# Side-chain replacements in a minibinder against Helicobacter GTP cyclohydrolase

Target, GTP cyclohydrolase from Helicobacter: MKLFVCIVNYIKPLDKVEEVLPLHRAYLQECYNKGFLLASGPKNPRDGGLIIGKFKDKQEAILFSKNDPFCQKDIAEYDIIEFDAVLHSSHLNAFLS

Starting minibinder: MLEVFPAKEGNIEIWLFYDRDTGRLSVYVYDAKTNKMKGVEAKNISLETAKKIAKNLAEKLKKEGSLSKEDVKEIIKEAQ

In silico complex, binder last:
């Protein structure tokens, strides 16, 4: 499993984002339940959001993004960045194991 | 990975999130006019059964224009 930062860029006004937000949150909660997401939330300033998770590879991270209701309803576009956690807090040991 | 099966009729949308690894199915009925939704969960669902549930929910929504939480539970039960 590899680590990814997903930048969720809103391409619609915030009122449209908020209409779909319950679906987006339901999707993410199911992904949290499956155990591959670490943390997510809106950016400050709120022109998008950020999602940190683990995936087998970038192709799986892209599939995850395409299944997001934000993407299916053209609310947001993802930028997906793979990185190596060469240094990390011990709090992440269980997530990374 | 989660598999996602969306369907819609008018302002009502069905979103199924299916975990193939565990057989967990979550069904959300979303009202795009009010932005409210209701969810039903099921466990030990095969992929074939999840696809049958998705089809039957979409057919009922198309026929009736609405879908209650009880309708979803009944369709899930009948598909098993």

All structures and binding effects described here are computed predictions, and none is an experimental measurement.

## The face of the binder's sheet

The first mutant combines F17Q and N35Q. Binder F17, on strand 2, rests against target A26, Y27 and E30, while N35, on strand 4, lies against target E19. Computed binding drops sharply, and the model cannot place the binder reliably. Losing an aromatic ring from the contact face probably costs more than lengthening an amide, though the two are not tested separately.

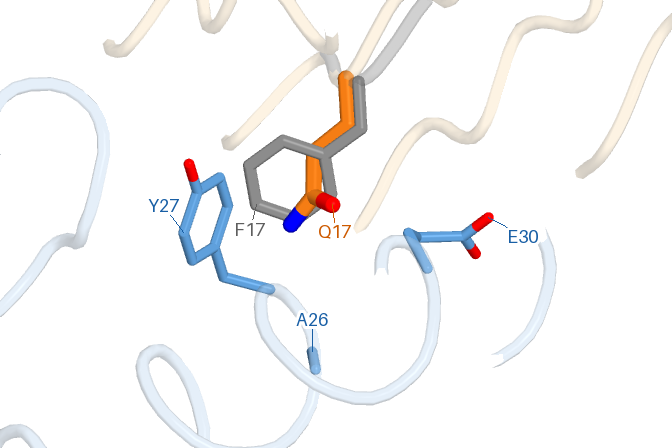
F17Q beside target A26, Y27 and E30, with the old side chain in gray, the new one in orange and target residues in blue. Each close-up shows one of several predicted models, with close polar atoms joined by dashes; the description keeps to bonds found in a majority of the models.

Next come L2N and W15S. Binder L2, in the N-terminal loop, contacts target E30, C31 and K34, and W15, on strand 2, covers target L23, P69 and Q72. The pair is predicted to be strongly deleterious, leaving no dependable bound arrangement. Both replacements trade a large hydrophobic group for a small polar one, which likely leaves nonpolar target surface uncovered.

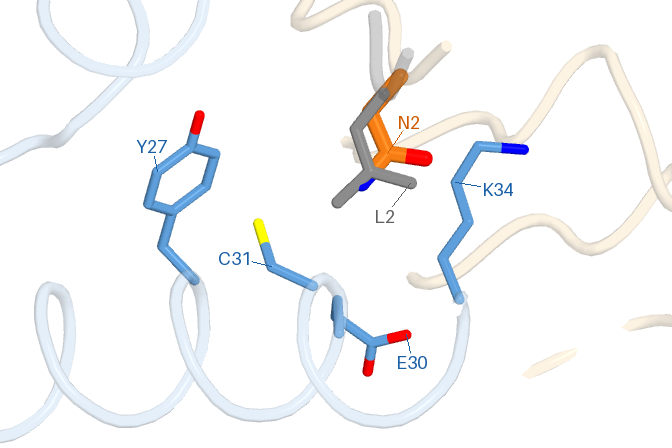
L2N, overlaid on the earlier design's pose, with target Y27, E30, C31 and K34.

V4Q alters a strand 1 valine that touches target Y27 and N67, and D21Y removes a loop aspartate that forms a salt bridge with target K34. This mutant scores below the parent sequence, meaning the best design so far. Q4 keeps the valine's partners and hydrogen bonds to the backbone of N67, but binder L2 loses its own backbone hydrogen bond to that residue. Y21 only grazes K34, so the lost charge pair is a plausible cost.

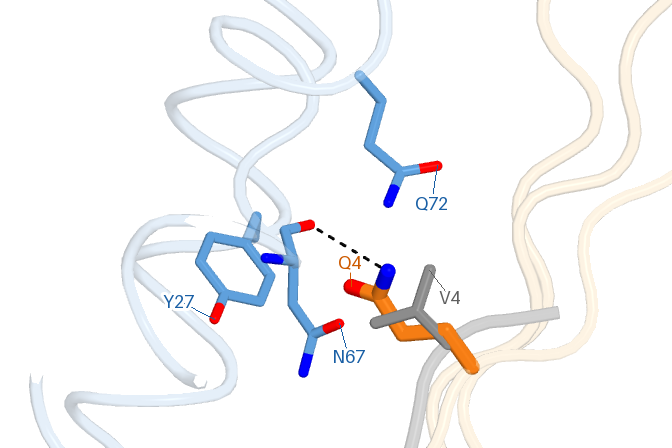
V4Q with target Y27, N67 and Q72.

On strand 4, N35K and M37E replace side chains that meet target E19 and the target's P22 and L23, respectively. Together they are predicted to destabilize the complex. K35 lies against E19 without forming a salt bridge, and E37 only brushes P22. A carboxylate is probably a poor substitute for methionine beside proline and leucine.

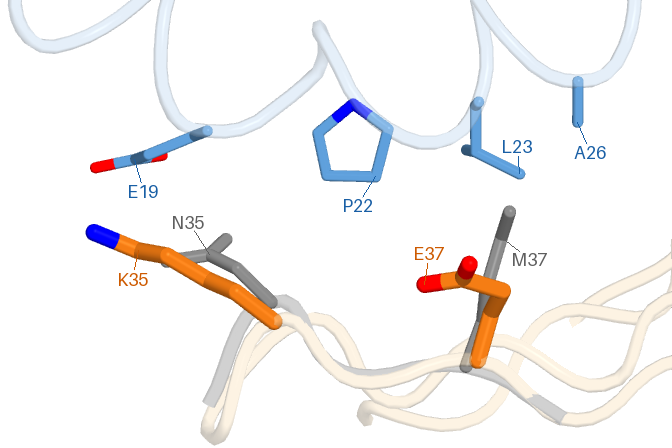
N35K and M37E with target E19, P22, L23 and A26.

The following mutant carries P6K, Y30H and N35Q. Binder P6, on strand 1, hardly reaches target Q72, and N35 adjoins target E19. Binder Y30, on strand 3, leans on target L23 and hydrogen bonds to the backbone of E19. The mutant scores far below the parent sequence and has no reliable docking geometry. Histidine may be too short to reproduce the tyrosine's hydrogen bond, but the other replacements could also contribute.

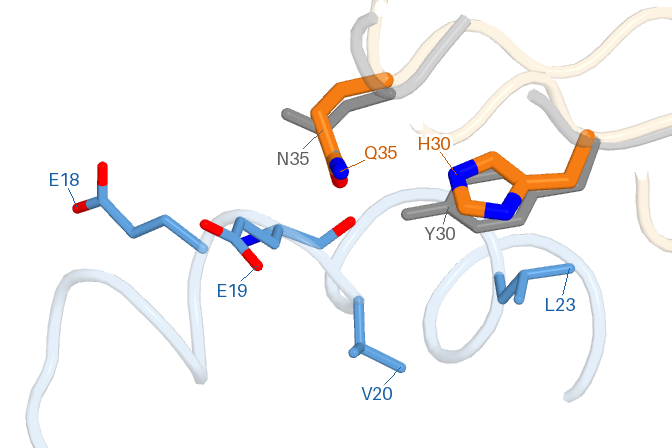
Y30H and N35Q, overlaid on the earlier design's pose, with target E18, E19, V20 and L23.

F17P and R24P put prolines into strands 2 and 3, removing the ring that meets target A26, Y27 and E30 and the arginine that pairs with E30. A large destabilization is predicted, with the binder's placement left uncertain. Proline lacks the backbone NH used in strand pairing, so the sheet itself may suffer along with the contacts.

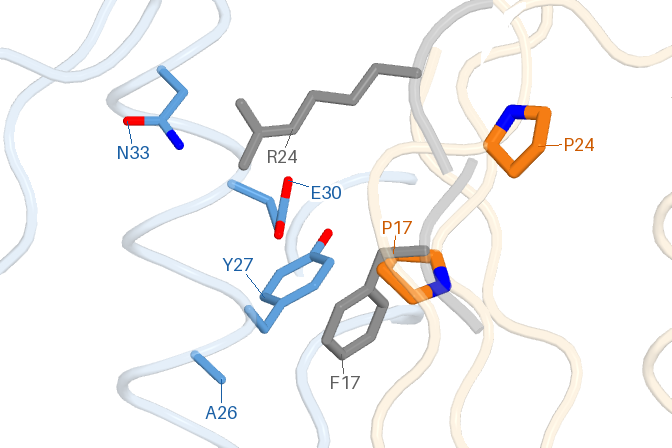
F17P and R24P with target A26, Y27, E30 and N33.

## The N-terminus and the charged rim

M1Y, K8E and M37L are tried together. Binder M1 sits against target F55, E60 and F64, K8 on strand 1 has no stable partner, and M37 contacts target P22 and L23. Computed binding goes up, and this mutant becomes the parent sequence. Y1 lies against target L63, E8 has no persistent contact, and L37 keeps the methionine's partners. The contacts do not reveal which replacement is responsible.

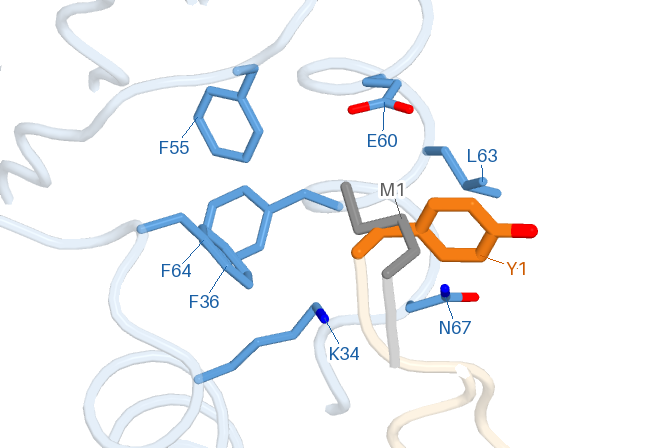
M1Y with target K34, F36, F55, E60, L63, F64 and N67.

E13D shortens the strand 2 acid that pairs with target K73. E41K reverses a strand 4 charge that has no steady partner here, though it lies near target E30 in the starting design. The combination is predicted to be beneficial and is carried forward. D13 keeps the salt bridge and also touches target L23, K41 pairs with E30, and binder E8 now pairs with target K73 too. Better charge matching at both sites is the likely explanation.

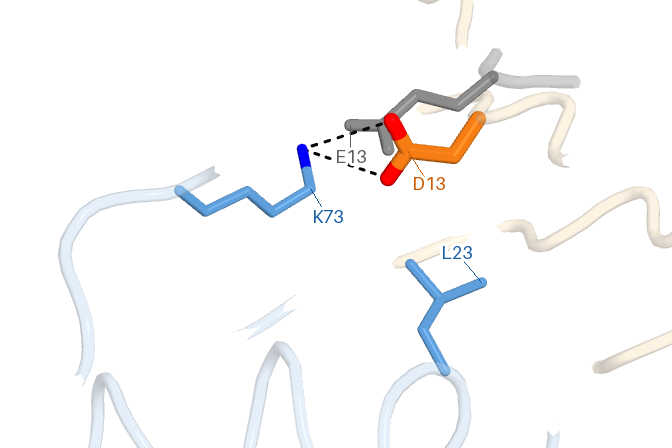
E13D with target L23 and K73.

The next replacements are Y1S, D21Y and Y30A. In the parent sequence, binder Y1 touches target E60 and L63, D21 pairs with target K34, and Y30 covers target P22 and L23 while bonding to the E19 backbone. Computed binding falls steeply. S1 retains only L63, A30 only L23, and Y21 finds no lasting partner. Binder L37 settles closer to P22 and L23, and L2 shifts from target C31 to Y27, while V4 loses Y27 and S26 loses its packing against target E30. Removing two rings and a charge pair appears to disturb the fit widely.

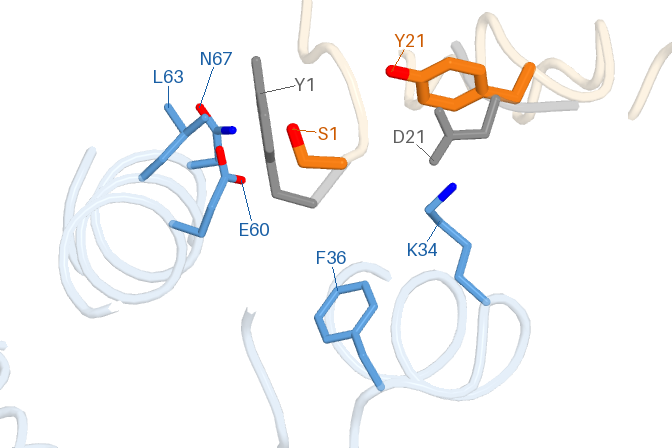
Y1S and D21Y with target K34, F36, E60, L63 and N67.

E8Q neutralizes a partner of target K73, and L37Y enlarges a leucine that now only skims target P22, L23 and A26. These replacements are predicted to be highly deleterious. Q8 makes just a glancing contact with K73, and Y37 makes no steady contact. The result is consistent with a useful salt bridge at position 8, a poor fit for tyrosine at 37, or both.

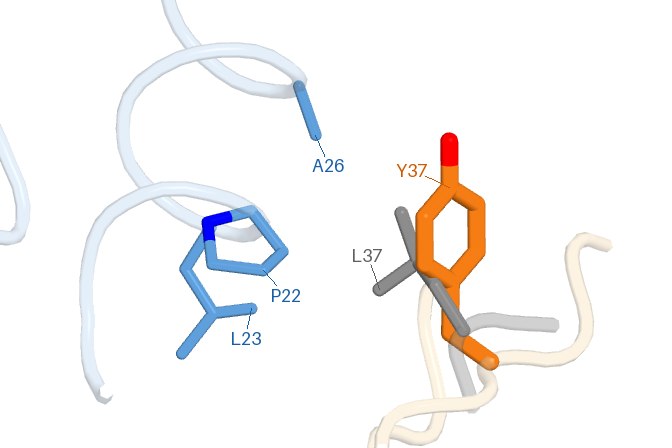
L37Y with target P22, L23 and A26.

L37Y appears again with V4N and D13Y. Besides the light contacts of L37, this affects binder V4, against target Y27 and N67, and D13, against target L23 and K73. The mutant scores well below the parent sequence by a wide margin, and no trustworthy complex emerges. Tyrosine cannot supply the aspartate's charge, and asparagine suits a strand less well than valine, so several causes are plausible.

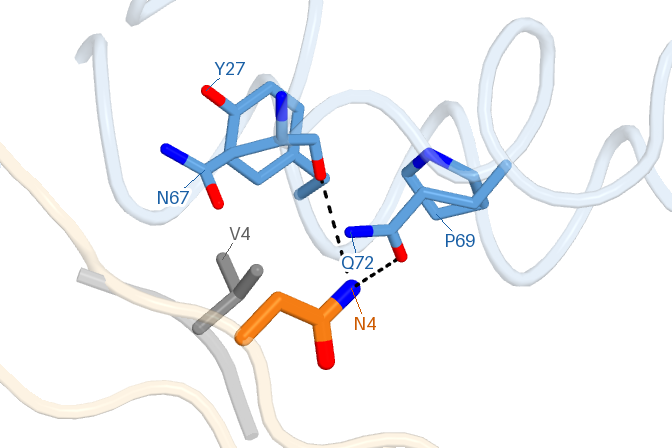
V4N with target Y27, N67, P69 and Q72.

Y1L replaces the tyrosine lying against target E60 and L63, while N35K changes an asparagine that no longer has a steady contact. The pair is predicted to stabilize the complex, giving a new parent sequence. L1 nestles among target F36, F55, E60, L63 and F64, whereas K35 only grazes target E18. Binder F17 loses touch with target A26. Leucine's fit in this largely hydrophobic pocket is the likelier source of the gain, although it is not isolated.

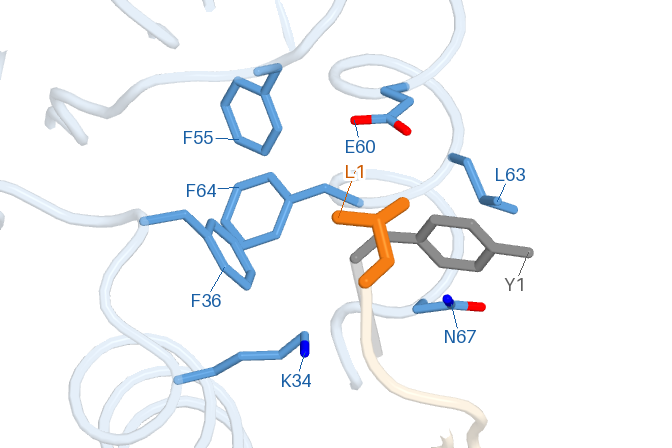
Y1L with target K34, F36, F55, E60, L63, F64 and N67.

L1M returns methionine to that pocket, alongside K73E at the binder's own K73, a helix 2 residue with no steady target contact. The predicted effect is neutral, and the parent sequence is kept. M1 reaches target F36, F55, E60 and F64 but not L63, and E73 also lacks a partner. The pocket seems to accept either aliphatic side chain.

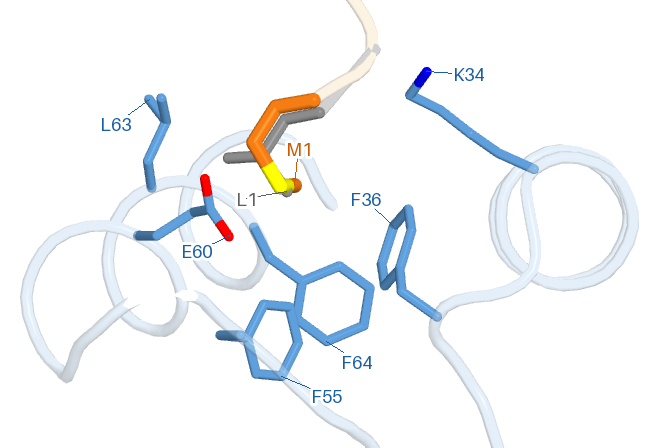
L1M with target K34, F36, F55, E60, L63 and F64.

## The aromatic residues and their neighbors

W15F and F17L shrink the strand 2 aromatics, which cover target L23, P69 and Q72 and target Y27 and E30, respectively. Computed binding goes down. F15 keeps L23 and P69 but exchanges Q72 for Y27, L17 keeps the phenylalanine's partners, and binder L1 loses target F64. Hydrophobic character alone is apparently not enough, and the larger rings may fill the space better.

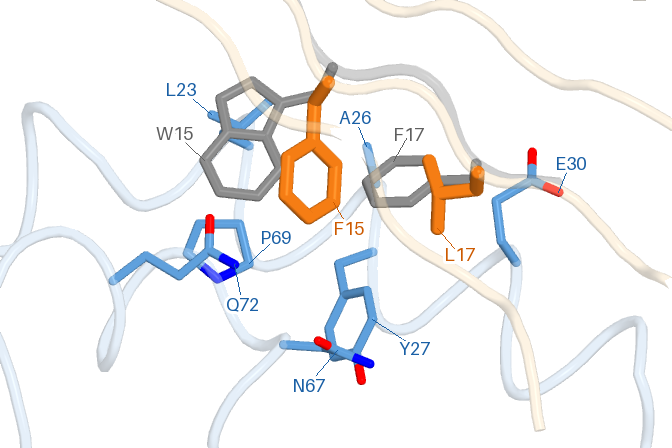
W15F and F17L with target L23, A26, Y27, E30, N67, P69 and Q72.

K35R and L37A change strand 4 residues that lightly touch target E18 and target P22, L23 and A26, respectively. The predicted effect is deleterious. R35 lies against target E18 and E19 without a salt bridge, and binder F17 regains A26, but A37 has no persistent contact. Even the leucine's loose cover of this nonpolar patch may matter.

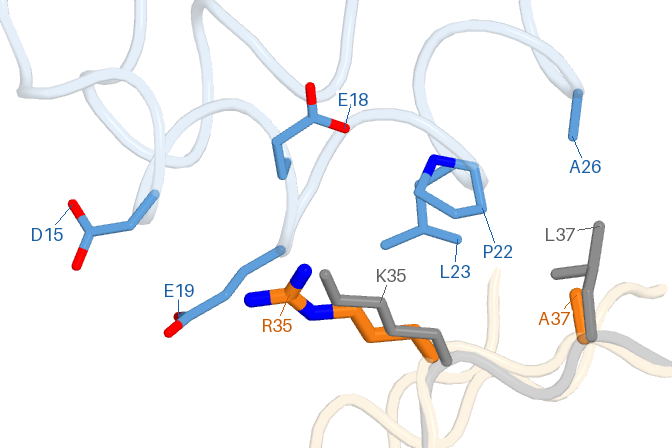
K35R and L37A with target D15, E18, E19, P22, L23 and A26.

Y28D and Y30H remove both strand 3 tyrosines. Binder Y28 lies over target A26 and E30 and hydrogen bonds to the latter, while Y30 meets target P22, L23 and the E19 backbone. The replacements are predicted to destabilize the complex severely, and the model finds no convincing bound position. Aspartate would bring a like charge toward E30, probably compounding the loss of the tyrosine contacts.

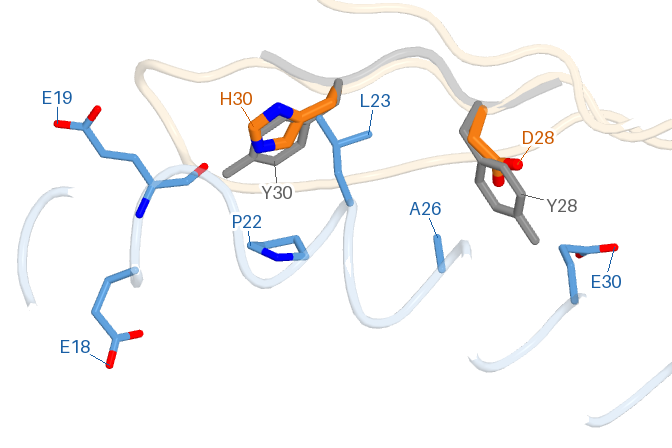
Y28D and Y30H, overlaid on the earlier design's pose, with target E18, E19, P22, L23, A26 and E30.

In the mutant with L2K and K35M, the old leucine contacts target E30, C31 and K34, and the old lysine just reaches target E18. Computed binding drops a long way. K2 keeps E30 and makes a backbone hydrogen bond to target N67 but loses C31 and K34, while M35 only brushes target E18 and E19. As with L2N, the result suggests that position 2 needs a nonpolar side chain.

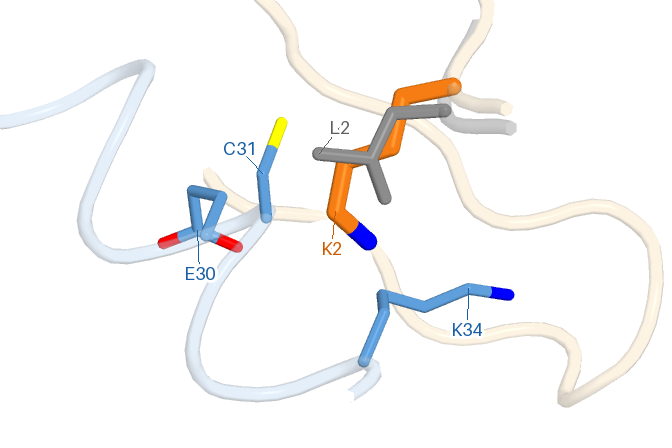
L2K with target E30, C31 and K34.

D13P removes the aspartate that touches target L23 and pairs with target K73, and Y28K replaces the ring over target A26 and E30. This mutant scores far below the parent sequence, with no well-defined complex. Proline may distort strand 2 as well as remove a salt bridge. Lysine could in principle pair with E30, but like aspartate it lacks the tyrosine's flat packing surface.

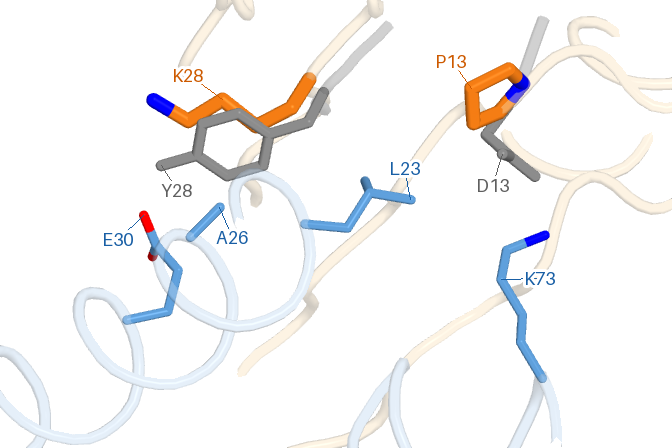
D13P and Y28K, overlaid on the earlier design's pose, with target L23, A26, E30 and K73.

## The interface as a whole

The best design is the mutant that introduces Y1L and N35K. Relative to the start it carries M1L, K8E, E13D, N35K, M37L and E41K. Its computed binding is far higher, and its interface is modelled with confidence.

Final sequence: LLEVFPAEEGNIDIWLFYDRDTGRLSVYVYDAKTKKLKGVKAKNISLETAKKIAKNLAEKLKKEGSLSKEDVKEIIKEAQ

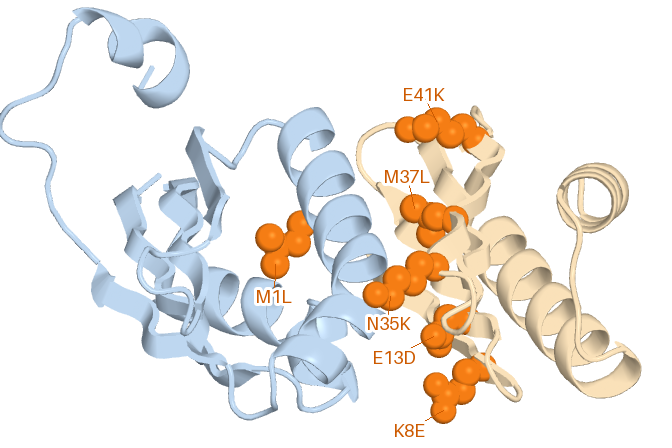
The whole final complex, with the target in pale blue, the binder in pale orange and side chains that differ from the start as orange spheres.

The predictions favor a hydrophobic N-terminus, with leucine or methionine at binder position 1 in the pocket lined by target F36, F55 and F64, and leucine at position 2 against target C31 and K34. Across the sheet, they favor keeping V4 by target N67 and the large aromatics: W15 over target L23 and P69, F17 against target Y27, and Y28 and Y30 hydrogen bonding to target E30 and the E19 backbone. Leucine or methionine suits position 37, while position 35 shows no clear preference.

Around this core, the predictions favor complementary charges: binder E8 and D13 toward target K73, binder D19 and D21 toward target K34, and binder K41 toward target E30, which also accepts a hydrogen bond from binder S26. Because every mutant combines replacements, individual preferences remain inferences. The patterns to avoid, on these predictions, are prolines in the contacting strands, smaller or polar substitutes for the sheet's aromatics, polar residues at positions 2 and 4, glutamate, alanine or tyrosine at 37, and loss of the acids facing the target's lysines.